# Redesigning a minibinder against a YopX domain, swap by swap

The target is a YopX protein domain-containing protein from a Eubacteriaceae bacterium. The binder is a small single-chain protein.

Target sequence: MNYGKYKGNIYRLSKLRDNKYYLFSWSNENDFKEVPSITDYKGVIHSGRYKKEIEINALEDAYALKYEAVYKGIRFDAALIEYLHKEGRMEIWTEDDDIAEKYDFERIDMFWYYKYIEGKDIEELVEIREPIFQFKDTKKVTKQVIPKDKILQYSEYIASFA

Starting binder, the first baseline: MKYRKFSEKEKEDFLEEVGEDLLFIFRGSEGIPKEEAIELLKEESPDIAELIRGDNAILAHIVEVEGKRYVVIYDRRKDEIIAVYIEE

In silico complex, binder last:
């Protein structure tokens, strides 16, 4: 997922076709417009989200967050960290057929396997911050190890973004 | 219940309005059962129905937005909406 710093605050950031850029918020901030409510097939109503179109050069920073996790002593690509604090699990991914068989991963396509793992089984979580847009030439990729005892707090923090 | 596939322009306009919210909802969801998705789409988009049958990364979701019902095809590997259908 992409994030942008705008007027001192961090927001979820998206780029659409035709170089349109949007910030998202849980608050009705100045010049933000409410996104239409969505009812999913289980009848849950998703509402209270706001968006603002911005010019890309109004961003003070922009980056993508990617993750790795250590599970059973092995480093994997990781996803769905924002659901860990609420759902009790996240995803790890591998292209390695032998690892996938040994640890009961499920095939997702021709090359990739995935597995849900529980928070207690995560030995280490690594946040990878990749600069994007105008920042990829002026800023460096950074990595931050999230200690095991901070993983749920980190998940809650990431889930707090709109 | 009949679903019409959006054109690329209709899809882009729809996703500009709600696309990031849909992606947020879909990332944590399995979508509707695979066989149900195939049945819903086999007439309008047999190519998408076959993609769902053959690729576990391709999920279908049903949502309601502003009183209208949609089928939305999500590629969970790419984190991307690849097709949208509206109930007529």
């Amino acid at each position: 997922m992409n994030y942008g710093k705008y007027k001192g605050n961090i927001y979820r950031l998206s780029k659409l076709r035709d170089n349109k850029y949007y910030l998202f918020s849980w608050s009705n901030e100045n010049d933000f417009k409410e996104v239409p409510s969505i009812t999913d097939y289980k009848g849950v109503i998703h509402s209270g989200r706001y968006k603002k179109e911005i010019e890309i050069n109004a961003l003070e920073d922009a980056y993508a967050l990617k993750y790795e996790a250590v599970y059973k002593g092995i480093r994997f690509d990781a996803a769905l960290i924002e659901y860990l604090h609420k759902e009790g699990r996240m995803e790890i991914w591998t292209e390695d057929d032998d690892i996938a068989e040994k640890y009961d991963f499920e095939r997702i396509d021709m090359f990739w396997y995935y597995k849900y793992i529980e928070g207690k089984d995560i030995e280490e979580l690594v946040e990878i911050r990749e600069p994007i847009f105008q920042f990829k030439d002026t800023k460096k990729v950074t990595k931050q190890v999230i200690p095991k005892d901070k993983i749920l707090q980190y998940s809650e923090y990431i889930a707090s973004f709109a | 219940m009949k679903y019409r596939k959006f054109s690329e322009k209709e899809k882009e306009d729809f996703l500009e309005e709600v696309g990031e919210d849909l992606l947020f909802i879909f990332r944590g969801s399995e979508g509707i059962p695979k066989e149900e998705a195939i049945e819903l789409l086999k007439e309008e988009s047999p190519d998408i129905a076959e993609l769902i049958r053959g690729d576990n990364a391709i999920l279908a979701h049903i949502v309601e937005v502003e009183g209208k019902r949609y089928v939305v095809i999500y590629d969970r590997r790419k984190d991307e909406i690849i097709a949208v259908y509206i109930e007529e």

Nothing here was measured: the structures are computed, and every effect reported is read from how a structure prediction model scores the interface.

## Glu20 to Asp, with Glu64 to Thr

Glu20 sits on the binder's first helix, where it forms a salt bridge with the target's Arg12 and rests against Ser14 and Phe24. Glu64, on the second strand, pairs backbone to backbone with the target's Thr39. How does swapping Glu20 to Asp and Glu64 to Thr look for binding?

Unremarkable: predicted binding is unchanged, and the baseline stays. Asp20 keeps Arg12, adds a salt bridge with Arg49 and hydrogen-bonds with Ser14, while Thr64 keeps its strand pairing. Both swaps probably preserve what mattered, a negative charge at one site and a backbone contact at the other.

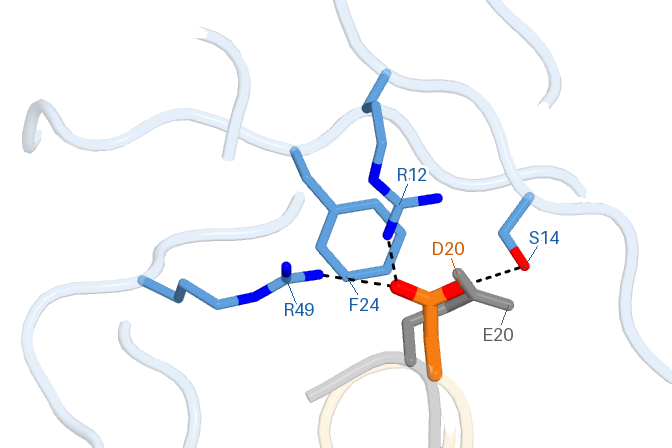
Glu20 to Asp, with the old side chain in gray, the new one in orange and target residues Arg12, Ser14, Phe24 and Arg49 in blue. Only one of the repeated predictions is pictured each time, with dashes for its possible hydrogen bonds; the discussion ignores those that don't recur across predictions.

## Arg27 to Ala, with Glu30 to Ser

Arg27 lies in the loop after the first helix, against the target's Met1 and Tyr83 but uncomfortably near the like-charged Arg12. Glu30, further along the loop, has no lasting contact. Is the mutant with Arg27 to Ala and Glu30 to Ser a stronger binder than the baseline?

No, it is predicted to be weaker, and the baseline stands. Ala27 only grazes Leu80. The likely reason is lost reach, since alanine is too short to replace arginine's contacts, though the two swaps were not separated.

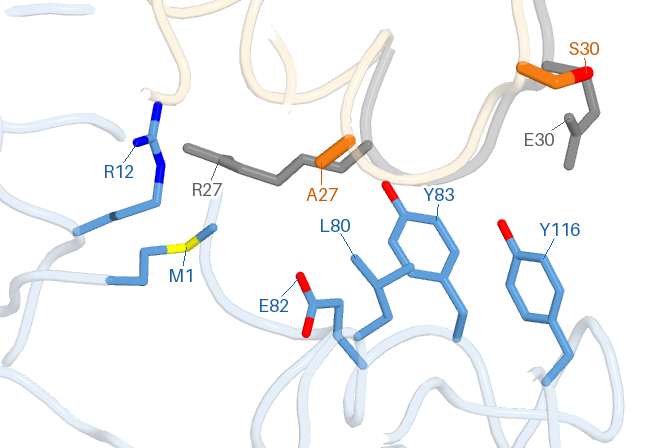
Arg27 to Ala and Glu30 to Ser, near target residues Met1, Arg12, Leu80, Glu82, Tyr83 and Tyr116.

## Val18 to Thr, Glu66 to Phe and Arg76 to Tyr

Val18, on the first helix, nestles against the target's Pro36 and Ile38. Glu66, in the loop after the second strand, also touches Pro36. Arg76, in a later loop, forms a salt bridge with Glu91 and lies against Ile108 and Tyr114. Is complex formation favoured or disfavoured by swapping Val18 to Thr, Glu66 to Phe and Arg76 to Tyr?

Strongly disfavoured, by the model's reckoning, so the baseline is kept. The whole binder shifts in its modelled pose. Phe66 still meets Pro36, but Thr18 and Tyr76 hold nothing steadily. Losing a greasy contact and a charged one may both contribute; the shift makes it impossible to say which swap matters most.

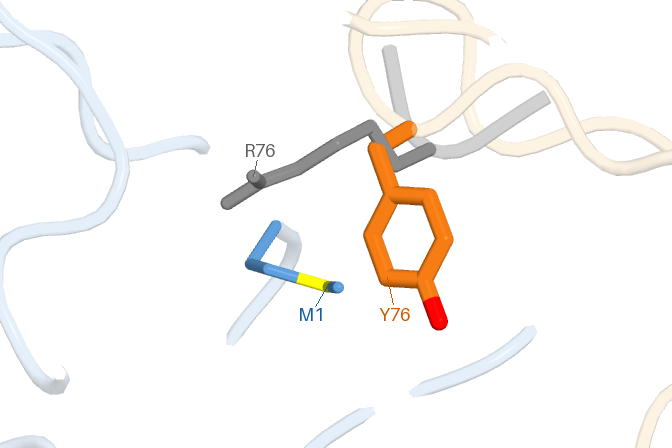
Arg76 to Tyr, with the old binder laid onto the new pose and target residue Met1 shown.

## Arg27 to Val, Gly31 to Ile and Asn56 to Thr

All three positions are in loops. Arg27 touches the target's Met1 and Tyr83, Gly31 offers a backbone hydrogen bond to Tyr41, and Asn56 uses its side chain to hydrogen-bond with the backbone of Arg107. Would the mutant with Arg27 to Val, Gly31 to Ile and Asn56 to Thr be a stronger or a weaker candidate for binding?

Much weaker, the prediction suggests, and the baseline remains. Val27 and Ile31 make only glancing contact with Tyr83 and Tyr41, while Thr56 hydrogen-bonds with the backbone of Ile108 instead. Valine has neither arginine's length nor its charge, which may be part of the problem, but the trio hides each swap's share.

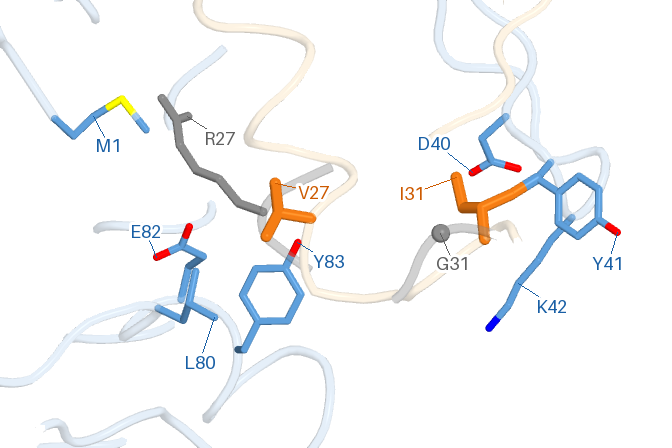
Arg27 to Val and Gly31 to Ile, near target residues Met1, Asp40, Tyr41, Lys42, Leu80, Glu82 and Tyr83.

## Glu12 to Leu, Glu20 to Asp and Asp21 to Ser

These three line the first helix. Glu12 forms a salt bridge with the target's Arg17, Glu20 does so with Arg12, and Asp21 with Arg49, while also touching Val35. Quick question: do Glu12 to Leu, Glu20 to Asp and Asp21 to Ser together make the binder bind better?

Yes, predicted binding goes up, and this mutant becomes the baseline. Leu12 rests on Leu16, and its backbone hydrogen-bonds to Arg17. Asp20 bridges both Arg12 and Arg49, while Ser21 touches its neighbours only lightly. Asp20 may cover for the charge lost at position 21, but the gain belongs to the set.

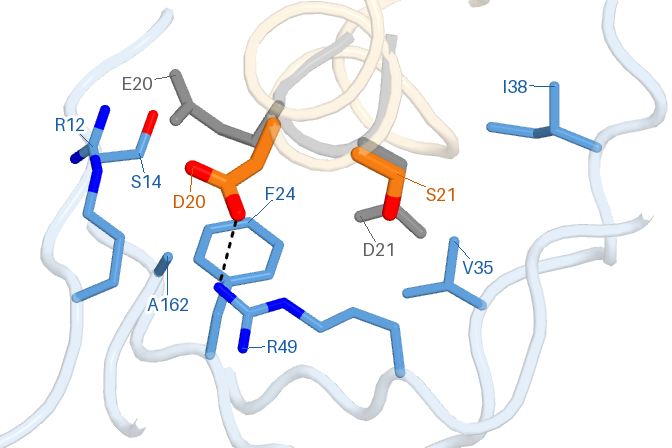
Glu20 to Asp and Asp21 to Ser, near target residues Arg12, Ser14, Phe24, Val35, Ile38, Arg49 and Ala162.

## Ile32 to Tyr

Ile32, in the loop after the first helix, sits against the target's Tyr41. Will swapping it to Tyr let the binder engage the target more strongly?

No, about as strongly, according to the prediction, so the baseline does not move. Tyr32 remains against Tyr41. Both an aliphatic side chain and an aromatic one can plausibly lie against a tyrosine.

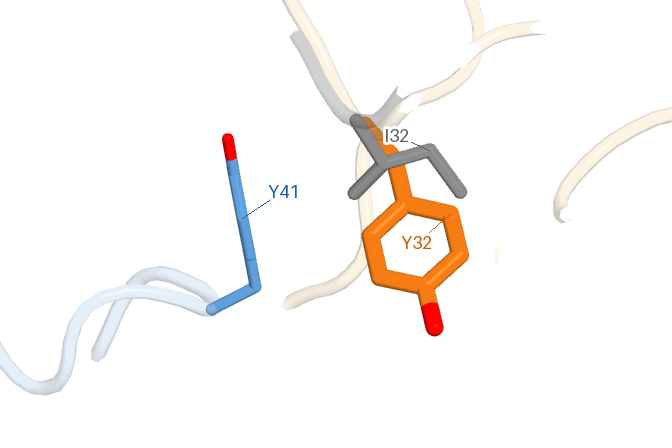
Ile32 to Tyr, beside target residue Tyr41.

## Leu12 to Ser, with Glu64 to Thr

Leu12 now touches the target's Leu16 and offers a backbone hydrogen bond to Arg17; Glu64 still pairs with Thr39 through its backbone. How does Leu12 to Ser with Glu64 to Thr look for binding?

There is no real change in the prediction, and the baseline holds. Ser12 trades the greasy contact for a hydrogen bond with Arg17, and Thr64 pairs as before. One modest contact seems to have replaced another.

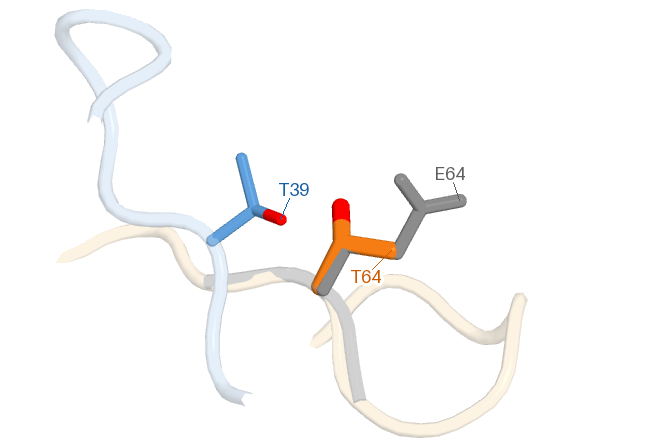
Glu64 to Thr, beside target residue Thr39.

## Ser21 to Ala, Phe24 to Tyr and Arg76 to Tyr

Ser21 makes only light contact. Phe24, near the end of the first helix, lies against the target's Trp26, Tyr83 and Ala162, and Arg76 still bridges to Glu91. Is the mutant with Ser21 to Ala, Phe24 to Tyr and Arg76 to Tyr a stronger binder than the baseline?

No, the two are predicted to be equivalent, and the baseline stays. Tyr24 keeps Trp26 and Ala162, while Tyr76 hydrogen-bonds with Glu91 and touches Trp93 and Ile108. Here tyrosine may stand in for arginine because it can be both polar and aromatic.

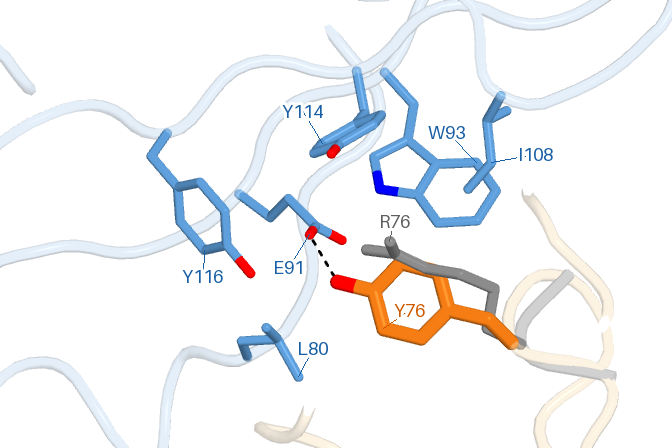
Arg76 to Tyr, near target residues Leu80, Glu91, Trp93, Ile108, Tyr114 and Tyr116.

## Phe24 to Ile

Phe24 has the same aromatic and alanine neighbours as before, plus a backbone hydrogen bond to the target's Tyr83. Is complex formation favoured or disfavoured by swapping it to Ile?

Favoured, on the model's prediction, and the mutant becomes the new baseline. Oddly, Ile24 itself makes only slight contact with Met1, Arg12, Arg49 and Tyr83. Nearby, Arg27 gains a salt bridge with Glu82 and is no longer crowded by Arg12. That may help, but the contacts don't fully explain the gain.

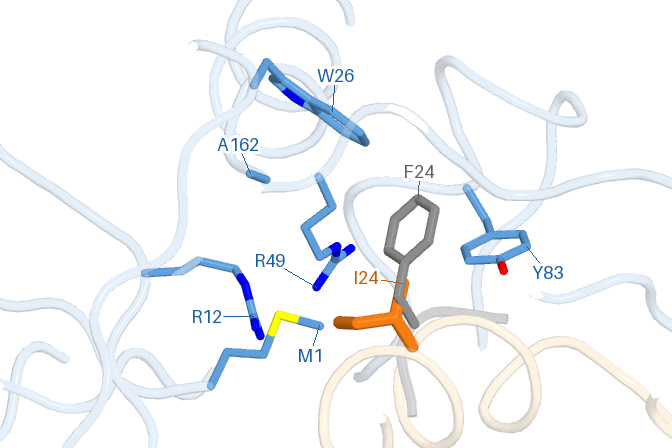
Phe24 to Ile, near target residues Met1, Arg12, Trp26, Arg49, Tyr83 and Ala162.

## Ile24 to Leu

The same position again, now starting from an Ile24 with only light contacts. Would the mutant with Ile24 to Leu be a stronger or a weaker candidate?

Neither; it is predicted to be equivalent, so Ile24 stays. Leu24 settles against Trp26 and Ala162. The two side chains are alike in size and greasiness, which probably explains the tie.

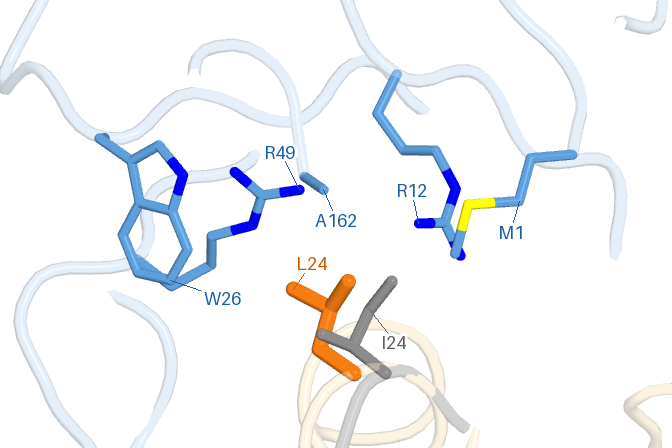
Ile24 to Leu, near target residues Met1, Arg12, Trp26, Arg49 and Ala162.

## Asp13 to Glu, Asn56 to Met and Glu66 to Ile

Asp13, on the first helix, forms a salt bridge with the target's Arg17. Asn56 lies against Ile108, and Glu66 against Pro36. Quick question: do Asp13 to Glu, Asn56 to Met and Glu66 to Ile make the binder bind better?

No, predicted binding stays about the same, and so does the baseline. Glu13 loses its steady partner, but Met56 and Ile66 keep theirs. Both greasy newcomers suit apolar neighbours, which may offset the lost salt bridge.

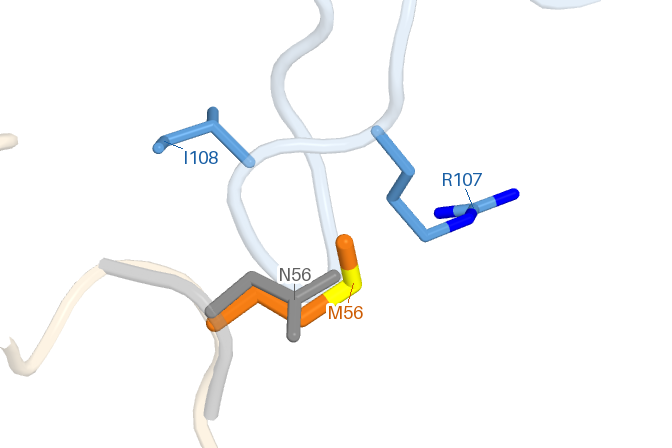
Asn56 to Met, near target residues Arg107 and Ile108.

## Glu16 to Asp, with Glu64 to Thr

Glu16, mid-helix, is busy: salt bridges with the target's Arg17 and Lys20, contact and a hydrogen bond with Tyr22, and a backbone hydrogen bond to Lys51. Glu64 pairs with Thr39 as ever. Will Glu16 to Asp and Glu64 to Thr let the binder engage the target more strongly?

Yes, more strongly, the model predicts, and this pair becomes the baseline. Asp16 keeps Arg17, Tyr22 and the backbone bond but drops Lys20, and Thr64 pairs unchanged. Fewer contacts with better predicted binding is a result the contacts don't explain.

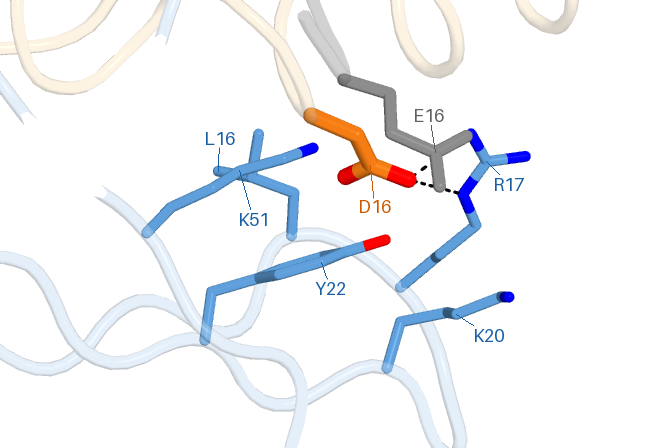
Glu16 to Asp, near target residues Leu16, Arg17, Lys20, Tyr22 and Lys51.

## Arg27 to Trp, with Arg76 to Pro

Arg27 now touches the target's Met1 and Leu80, bridges to Glu82 and offers a backbone hydrogen bond to Tyr83. Arg76 bridges to Glu91. How does Arg27 to Trp with Arg76 to Pro look for binding?

Very poor: predicted binding deteriorates sharply, and the baseline is retained. Trp27 keeps only Leu80, and Pro76 holds nothing. Two positive charges facing acidic residues are gone at once, a plausible cause, though neither swap was tested alone.

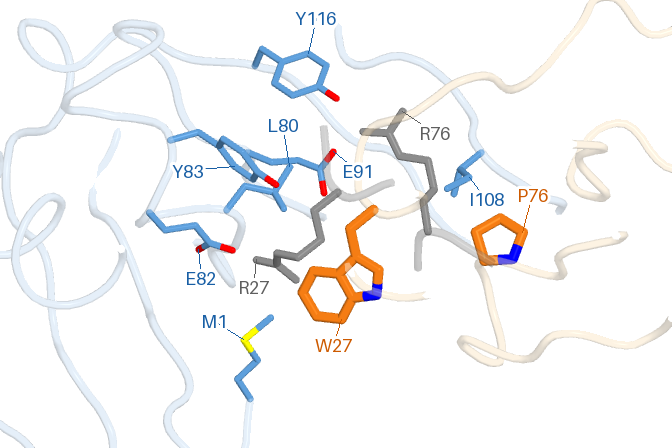
Arg27 to Trp and Arg76 to Pro, near target residues Met1, Leu80, Glu82, Tyr83, Glu91, Ile108 and Tyr116.

## Asp55 to Met, with Ile62 to Leu

Asp55, in the loop before the second strand, sits near the like-charged Asp109 of the target. Ile62, on that strand, pairs with Tyr41 through its backbone and touches it with its side chain. Is the mutant with Asp55 to Met and Ile62 to Leu a stronger binder than the baseline?

No, it is predicted to be on a par, and the baseline stays put. Met55 makes no steady contact, while Leu62 keeps both of its predecessor's. Leucine is a close match for isoleucine, so little change there is unsurprising.

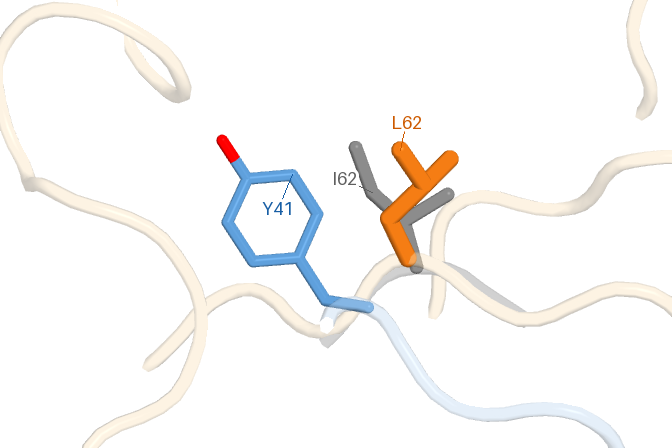
Ile62 to Leu, beside target residue Tyr41.

## Glu17 to Gly, Ile32 to Met and Val65 to Lys

Glu17, on the first helix, forms a salt bridge with the target's Lys51. Ile32 touches Tyr41, and Val65, on the second strand, touches Ile38. Is complex formation favoured or disfavoured by Glu17 to Gly, Ile32 to Met and Val65 to Lys?

Disfavoured, as predicted, and the baseline survives. Gly17 brushes past Lys51 without a charge to offer, Met32 stays on Tyr41, and Lys65 reaches Ile38 and Pro36. The lost salt bridge is a reasonable suspect, but so is a charged lysine among apolar residues.

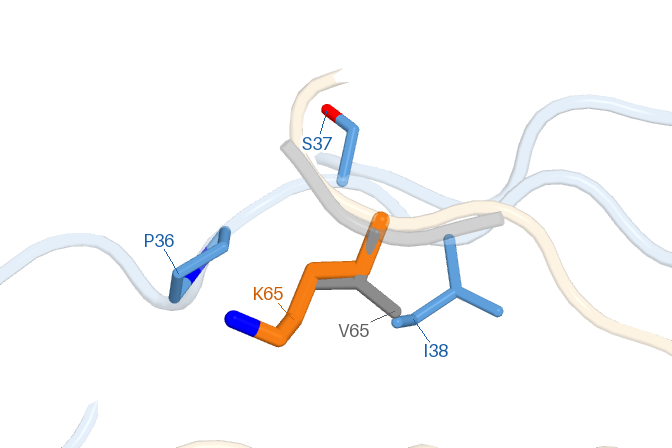
Val65 to Lys, near target residues Pro36, Ser37 and Ile38.

## Glu17 to Arg, Glu66 to Tyr and Arg76 to Tyr

Glu17 again starts with its salt bridge to the target's Lys51, Glu66 with its contact on Pro36, and Arg76 with its bridge to Glu91. Would the mutant with Glu17 to Arg, Glu66 to Tyr and Arg76 to Tyr be a stronger or a weaker candidate?

Much weaker, it is predicted, so the baseline is unchanged. Tyr66 still meets Pro36, and Tyr76 hydrogen-bonds with Glu91. Arg17 keeps only a backbone hydrogen bond to Lys51. Putting positive beside positive is the likeliest fault, though the swaps came together.

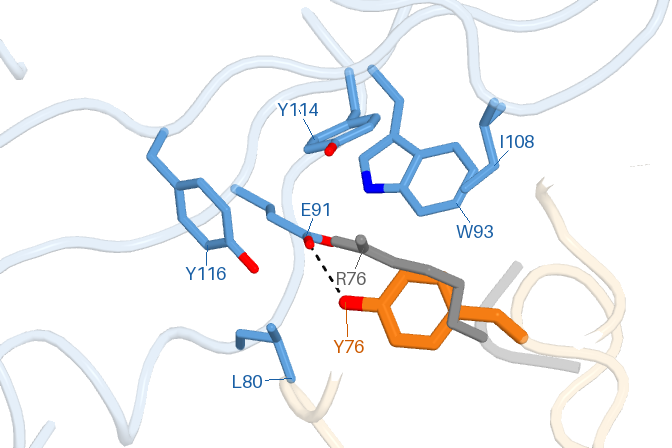
Arg76 to Tyr, near target residues Leu80, Glu91, Trp93, Ile108, Tyr114 and Tyr116.

## The best design

The best design overall is the mutant that brought in Asp16 and Thr64, with Leu12, Asp20, Ser21 and Ile24 inherited from earlier baselines. It is predicted to bind far better than the starting binder.

Final binder: MKYRKFSEKEKLDFLDEVGDSLLIIFRGSEGIPKEEAIELLKEESPDIAELIRGDNAILAHIVTVEGKRYVVIYDRRKDEIIAVYIEE

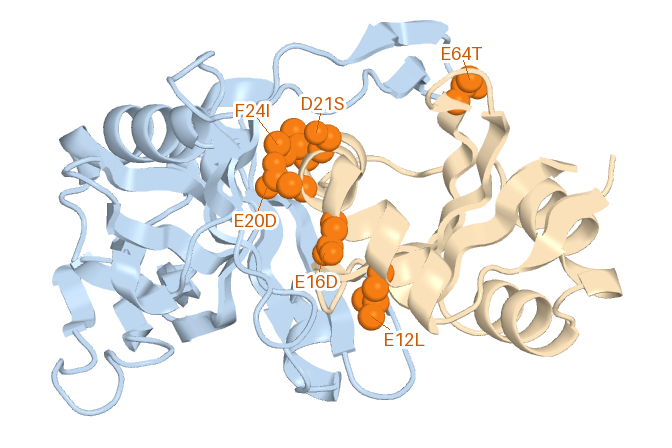
The whole final complex, with the target in pale blue, the binder in pale orange and the side chains that differ from the start as orange spheres.

## What this target wants from a binder

The predictions favor a first helix that is acidic on one side and greasy on another. Asp16, Glu17 and Asp20 face the target's basic Arg12, Arg17, Arg49 and Lys51. Both mutants that removed the negative charge at 17 fared worse, though always in company. Position 12 is more forgiving: serine did as well as leucine.

Val18, Leu22 and Ile25 supply the greasy side, meeting Ile38, and Val63 and Val65 join them from the second strand. A polar threonine at 18 and a lysine at 65 both appeared in losing mutants, so apolar side chains look safer there. At 24, isoleucine and leucine are predicted to be equals, and isoleucine beats phenylalanine.

In the loops, Arg27 looks worth keeping: alanine, valine and tryptophan all came with weaker predictions, though never alone. Arg76 suits Glu91. Tyrosine there was harmless in one mutant and present in two poor ones, so it is uncertain rather than forbidden; proline appeared only in a poor one.

Some positions leave room. Position 64 works through its backbone and accepts threonine, position 62 accepts leucine, and position 32 accepts tyrosine against Tyr41. Above all, the predictions advise against placing positive charge beside Lys51, or giving up the arginines that face Glu82 and Glu91.